Student: The target is an NAD(P)H oxidoreductase from Actinomycetes, possibly just one domain of it: MATALLVVAHHRADSLTAHIADRARVRLEKDGRTVDVLDLHAEGFDPRMTVADEPDWGDRDKTYSAEVRAHMRRIDAADLIVVVFPVWWYGLPAVLKGWIDRVWNYGFAYGRPPARLGGKRMLWLALAGQSREEYAGHGLGDASPTS

The starting antibody Fv, numbered sequentially along each chain, is: VH: EVKLEESGGGLVQPGGSMKLSCAASGFNFSGSSMDWVRQSPEKGLEWVAEILSGSPSGAIHYAESVKGRFTVSRDDSKSSVYLQMNSLRAEDTGIYYCSGKSLQYWGQGTLVTVSA VL: QVVLTQSPGIMSASPGEKVTITCSASSSVYLMYWFQQKPGTSPKLWIYSTSNLASGVPARFRGSGSGTSYSLTISRMEAEDAATYYCQQFYGDYATFGGGTKLEIK

Computed backbone of the complex, before any changes:
């Protein structure tokens, strides 16, 4: 089953970000994918890192918070993760950065989102005063340039 | 085609041990969570253990009823997940399912009977 | 320790009837999942993340709810929908299943 996780990071439901996310959802569904929509603001995601959710790569028995575990399950269930967000001050919105920090921990090694993460395909739709950025090996519709 | 095939079930005495195996194919095993879920007439479906992929985390968790007695593990190079069951009790009797990708995929199950 | 209580335990519906199965959680959960199981087969993921239909699930199915109250609805019952349905959650506990609702065709 081809499942996409569509992550939306904007505080307003009537934003351009939300509109683009909805267009992406429709496109993904037309392509035969089941789409899980994760609207970080609407779901009340807490972006703050906590001691309970600090990664411990040496302890595979560590219990993460219920919220983090739920998000890990949604990520795990997807073959494609599409992230739609505005660029604030040349960076990610705070809620999105917090999601990556608490849930992925090391998903962003540097300032560029990876095209693959944990064996999953990633597509980043950054909305700024310039063209959208896309990072993918296989894309939603027309893929970003390869290599 | 996704396939999950459990093996290793059978009859075992209380206090005994048993190791279940599950061979997977047809999906991105290393990027997916794996779970063990059991089913009995008395308790219905009962989640037993999870082992998430190595990214975002390789977290491992157990149901309280099996904690300290069961150990889940995975070998991504063999696309396999295992359940080591120790100190078995009669209430551990049931069909044990291997499930993958956050319970999207299910095997046919293997019967474990714990009886004197 | 989130306990999921399904209601009803058993029900029957005629073809074309609207069916609603409920799942009540002992404490607030984030998302609800639903599984369909027919005799002699493994459970199948039917609805995930509360409201999303799994691949191949007919559009007559709908999932809804939040907090402690969730439901699975069939807009028009068909004979093939006769099965046992389980709700399941990952959030407030590691994972728990409801006791199941056996849905029979009249």

All structures and changes in binding here are predictions, not measurements.

VH Leu52 rests against target Met72 and Arg73. Could VH L52D give the binder a tighter hold?

Tutor: Yes, a tighter hold is predicted, and this variant becomes the parent. VH Asp52 forms a salt bridge with target Arg116, so an acid may suit this arginine-rich neighbourhood. Hydrogen bonds also appear to target Arg60 and Asp61, while VH Ser33 loses its bond to target Arg73.

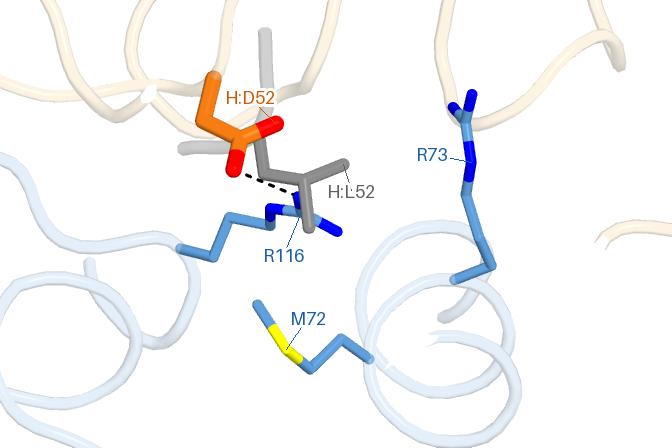
VH L52D, with the old side chain gray, the new one orange, and target Met72, Arg73 and Arg116 blue. These views use one predicted model apiece and draw its polar contacts as dashes; some don't hold up in repeat predictions, and the text doesn't count them.

Student: The backbone of VH Gly58 hydrogen-bonds to target Arg60. Is the binder worse than the parent after VH G58W?

Tutor: Yes, it is predicted to bind far worse, so the parent stays. No reliable pose emerges; the loop may lack room for tryptophan or need glycine's flexibility.

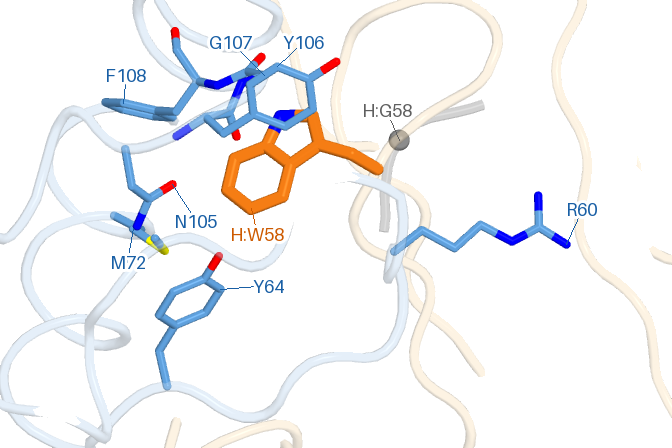
VH G58W near target Arg60, Tyr64 and Phe108.

Student: VH Ser53 grazes target Ala115 and Arg116, and VL Tyr30 grazes target Ala70. Would swapping the parent for VH S53F + VL Y30F improve our hit?

Tutor: Yes, it is a predicted improvement and the new parent. VH Phe53 lies against target Gly118 and VL Phe30 against target Glu67, although the VH Asp52 salt bridge disappears. Added ring packing may explain the gain, but neither mutation can be credited alone.

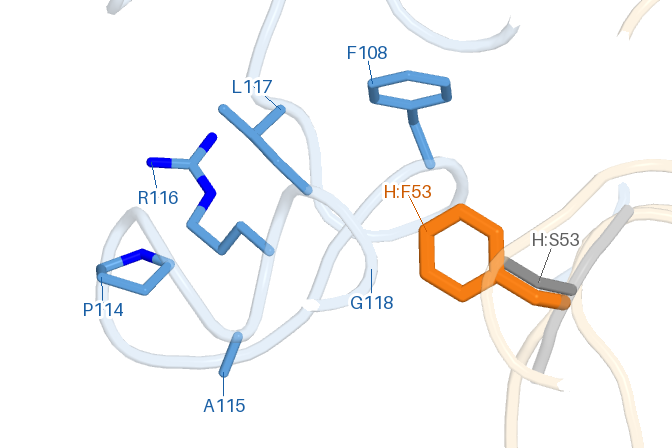
VH S53F near target Phe108, Leu117 and Gly118.

Student: VH Asn28 hydrogen-bonds to the backbone of target Gly118, and VH Gly31 brushes target Asp76 and Gly118. Can you say whether the binder attaches better after VH N28D + G31F?

Tutor: No, it is expected to attach far less well, and we keep the parent. Its placement is uncertain, but phenylalanine may crowd the target where glycine fits.

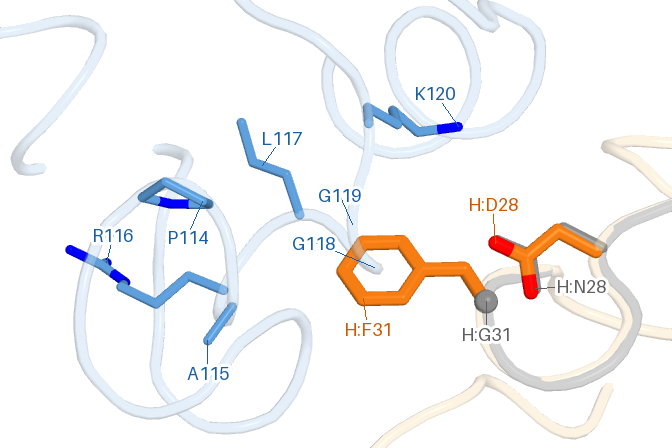
VH N28D + G31F laid onto the parent's pose, near target Gly118 and Lys120.

Student: VH Ala59 skims target Arg60 and Asp61. VH Lys101 touches target Ala77, bonds to the Ala78 backbone and pairs with Asp79, close to the like-charged Lys120. Does VH G31S + A59D + K101N, which also replaces that glycine, represent an improvement?

Tutor: No, a large computed regression, with no trustworthy pose. Losing the lysine's salt bridge is one plausible cause among the combined changes. The parent stays.

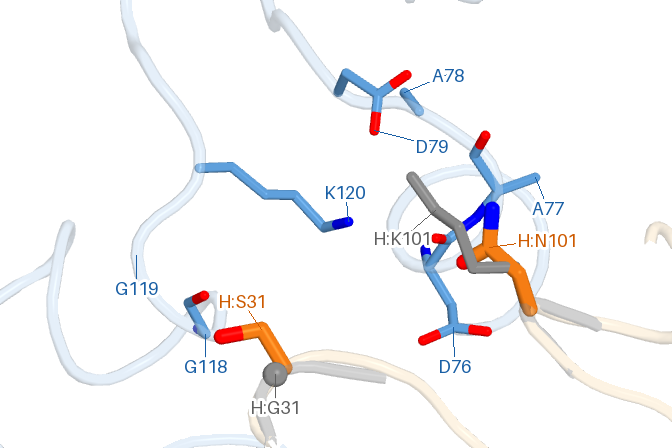
VH G31S + K101N laid onto the parent's pose, near target Asp76, Asp79 and Lys120.

Student: VL Tyr48, in the framework, lies against target Thr34 and Asp36. Could VL Y48N tighten the hold?

Tutor: No, the predicted hold stays similar, and the mutation is not kept. VL Asn48 still meets target Thr34. New hydrogen bonds from other binder residues to target Thr3, Thr34 and Val35 may offset the lost ring.

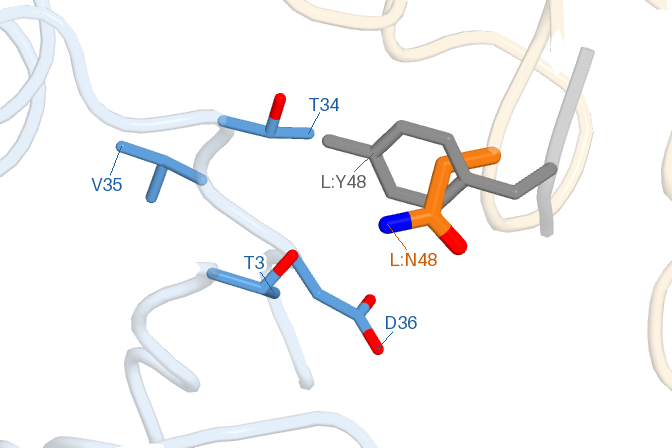
VL Y48N near target Thr3, Thr34, Val35 and Asp36.

Student: VH Asp52 now has no stable contact, VL Phe30 leans on target Glu67, and VL Tyr94 sits against target Thr63 and Arg69, hydrogen-bonding to the threonine. Is the binder worse after VH D52E + VL F30Y + VL Y94F?

Tutor: No, it is predicted to bind better and becomes the parent. VL Tyr30 packs against and hydrogen-bonds to target His71, VL Phe94 preserves the old ring's packing, and VH Glu52 just reaches target Met72 and Phe108. Elsewhere, VH Glu50 gains packing with target Arg73, and VH Ser33 loses a bond to target Asp76. The histidine contact may help, but no variant isolates it.

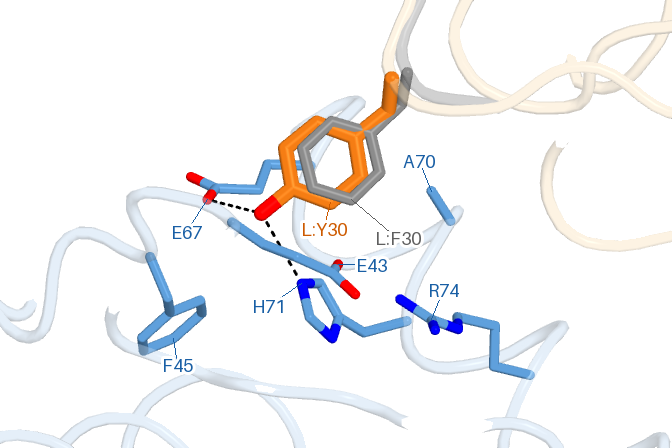
VL F30Y near target Glu67, Ala70 and His71.

Student: VH Asp35 forms a salt bridge with target Arg73, VH Ser32 brushes target Asp76, and VH Ala59 skims target Arg60 and Asp61. Would switching to VH S32R + D35G + A59V improve our hit?

Tutor: No, a large predicted setback, so the parent stands. There is no dependable pose, though removing an acidic partner of target Arg73 probably contributes.

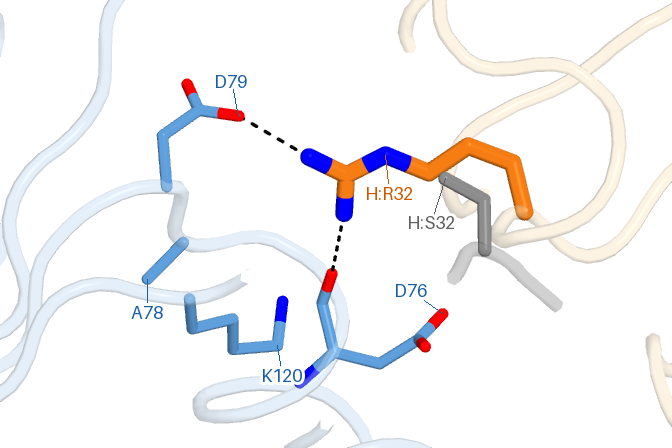
VH S32R near target Asp76, Asp79 and Lys120.

Student: VH Ser102 hydrogen-bonds to target Arg73 and Asp76, and VH Gln104 to the backbone of target Ala77. Does the binder attach better after VH S102D + Q104N?

Tutor: No, modelled attachment is far weaker, and both are dropped. The pose is unresolved. Aspartate may repel target Asp76, and the shorter asparagine may not reach target Ala77.

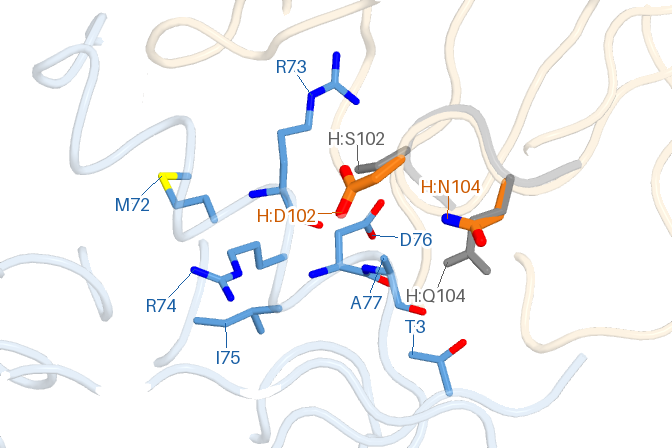
VH S102D + Q104N laid onto the parent's pose, near target Arg73, Asp76 and Ala77.

Student: VH Ser57 only grazes target Arg60. Does VH S57N represent an improvement?

Tutor: No, predicted binding is neither better nor worse, so serine stays. Asparagine makes the same glancing contact, suggesting that this side chain contributes little.

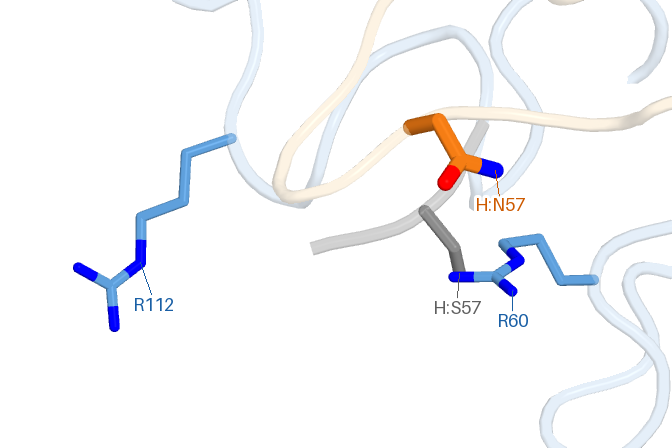
VH S57N near target Arg60 and Arg112.

Student: VL Ser49 hydrogen-bonds to target Asp36. Could VL S49Y give a tighter hold?

Tutor: No, the computed hold is looser, and the parent remains. Tyrosine keeps that bond and adds packing against target Asp36 and Arg74, so the contacts do not explain the loss.

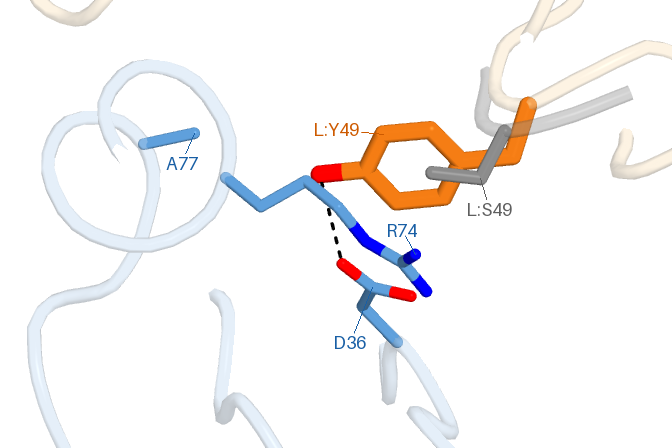
VL S49Y near target Asp36, Arg74 and Ala77.

Student: VL Tyr91 rests on target Ala66 and Glu67. Is the binder worse after VL Y91F?

Tutor: Yes, it is predicted to bind worse, so tyrosine stays. Phenylalanine touches the same residues. The hydroxyl seems to matter, but the contacts do not show why.

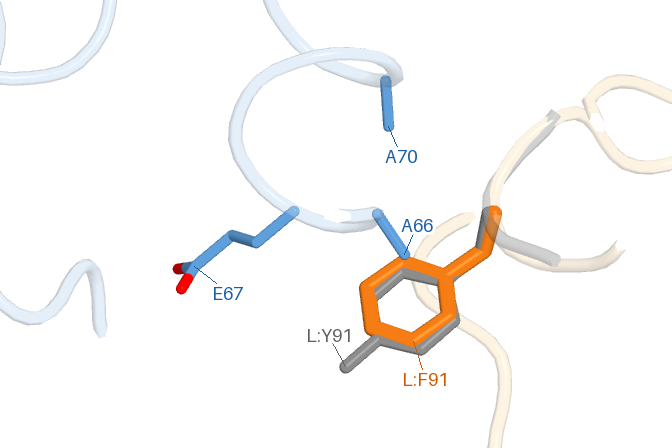
VL Y91F near target Ala66, Glu67 and Ala70.

Student: VH Glu50 forms a salt bridge with target Arg73, which VL Phe90 also touches. VH Lys101 pairs with target Asp79 and bonds to the nearby backbone. Would VH E50Q + VH K101Q + VL F90Y improve our hit?

Tutor: No, a large setback is predicted, and we keep the parent. No convincing complex emerges. Glutamine can hydrogen-bond but has no charge, so the lost salt bridges are likely contributors.

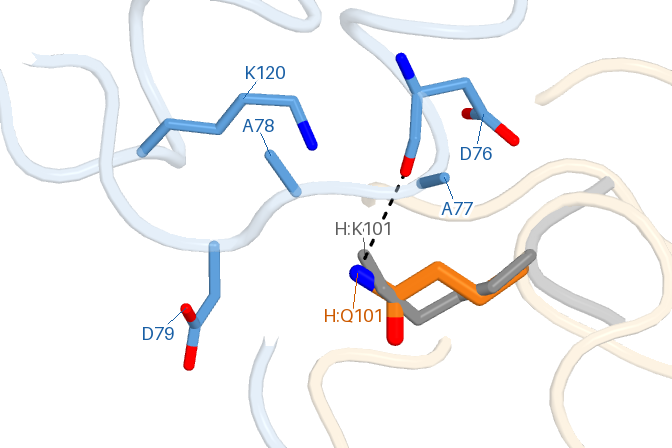
VH K101Q near target Asp76, Asp79 and Lys120.

Student: VH Ser55 has no lasting contact, VL Leu31 lies against target Arg74, and VL Phe94 against target Thr63 and Arg69. Can you say whether the binder attaches better after VH S55T + VL L31R + VL F94V?

Tutor: No, it is expected to attach far less well, so none is kept. It cannot be placed reliably. The new arginine may repel target Arg74, and valine offers less packing surface than a ring.

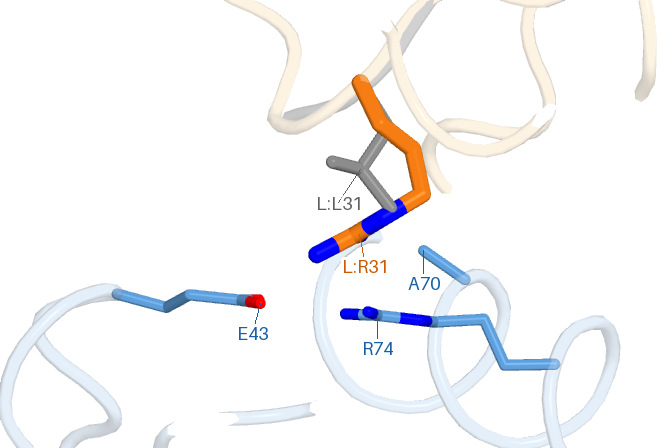
VL L31R laid onto the parent's pose, near target Glu43, Ala70 and Arg74.

Student: VH Gly58 now brushes target Asp61, while VL Tyr91 covers target Ala66 and Glu67, and VL Phe94 covers target Thr63 and Arg69. Is VH G58A + VL Y91N + VL F94H an improvement?

Tutor: No, a large predicted regression, and the parent stays. VH Ala58 grazes target Arg60, VL Asn91 retains only target Ala66, and VL His94 makes no stable contact. VH Ile60 also loses its backbone bond to target Asp61. These losses apparently outweigh new salt bridges from VH Glu50 and Glu52 to target Arg69.

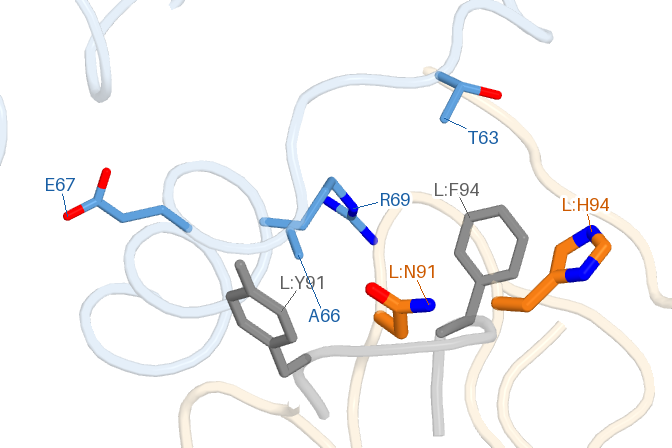
VL Y91N + F94H near target Thr63, Ala66, Glu67 and Arg69.

Student: VH Asn28 bonds to the backbone of target Gly118, VH Gly31 skims target Asp76, Gly118 and Lys120, and VL Tyr91 rests on target Ala66 and Glu67. Could VH N28Y + VH G31E + VL Y91H tighten the hold?

Tutor: No, the modelled hold is far looser, so the parent remains. With no credible pose, lost hydrogen bonding, crowding and poorer packing are all possible causes.

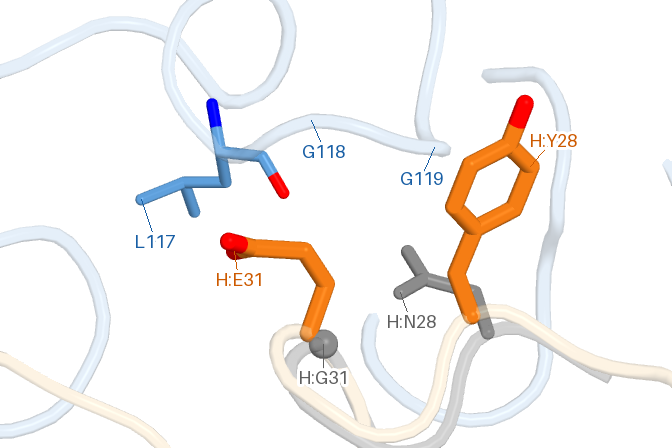
VH N28Y + G31E near target Leu117, Gly118 and Gly119.

Student: VL Leu31 contacts target Arg74, and VL Ser55 contacts target Met1. Is the binder worse after VL L31W + S55K?

Tutor: Yes, it is predicted to bind far worse, and neither is kept. The pose shifts, and neither new residue stays in contact. VH Phe53 leaves target Phe108 and Gly118, and VH Ile60 loses its bond to target Asp61. The larger side chains may push the binder out of place.

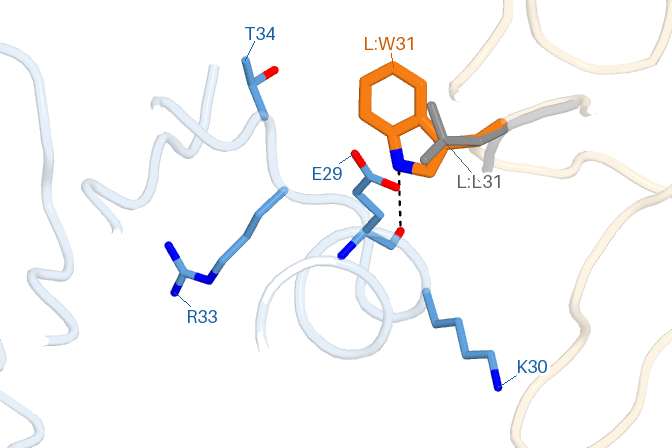
VL L31W with the parent laid onto the new pose, near target Glu29, Lys30, Arg33 and Thr34.

Student: Which design is best overall?

Tutor: The current parent, which differs from the start by VH L52E + VH S53F + VL Y94F, with VL Tyr30 restored. It is predicted to bind far better than the start, and its interface is modelled with confidence: VH: EVKLEESGGGLVQPGGSMKLSCAASGFNFSGSSMDWVRQSPEKGLEWVAEIEFGSPSGAIHYAESVKGRFTVSRDDSKSSVYLQMNSLRAEDTGIYYCSGKSLQYWGQGTLVTVSA VL: QVVLTQSPGIMSASPGEKVTITCSASSSVYLMYWFQQKPGTSPKLWIYSTSNLASGVPARFRGSGSGTSYSLTISRMEAEDAATYYCQQFYGDFATFGGGTKLEIK

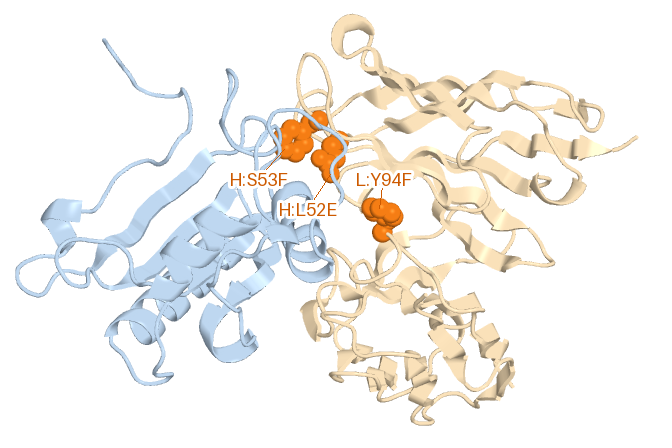
The final complex, with the target pale blue, the binder pale orange and the side chains that differ from the start as orange spheres.

Student: What does this target want from a binder?

Tutor: The predictions favor matched charges around the target helix bearing Arg73. Acidic VH Asp35 and Glu50 pair with that arginine, and aromatic VL Phe90 lies against it. Small, neutral VH Ser102 hydrogen-bonds to target Arg73 and Asp76, while basic VH Lys101 meets target Asp79.

Around that centre they favor an acid at VH position 52 and several rings: VH Phe53 against target Phe108, Leu117 and Gly118, VL Tyr30 at target His71, VL Tyr91 at target Ala66 and Glu67, and VL Phe94 at target Thr63 and Arg69.

Single mutations argue against bulky rings at VH Gly58 and VL Ser49, and against removing the VL Tyr91 hydroxyl. Combined mutations suggest, less certainly, keeping VH Gly31 and VL Leu31, avoiding an acid at VH position 102, and leaving the central salt bridges intact.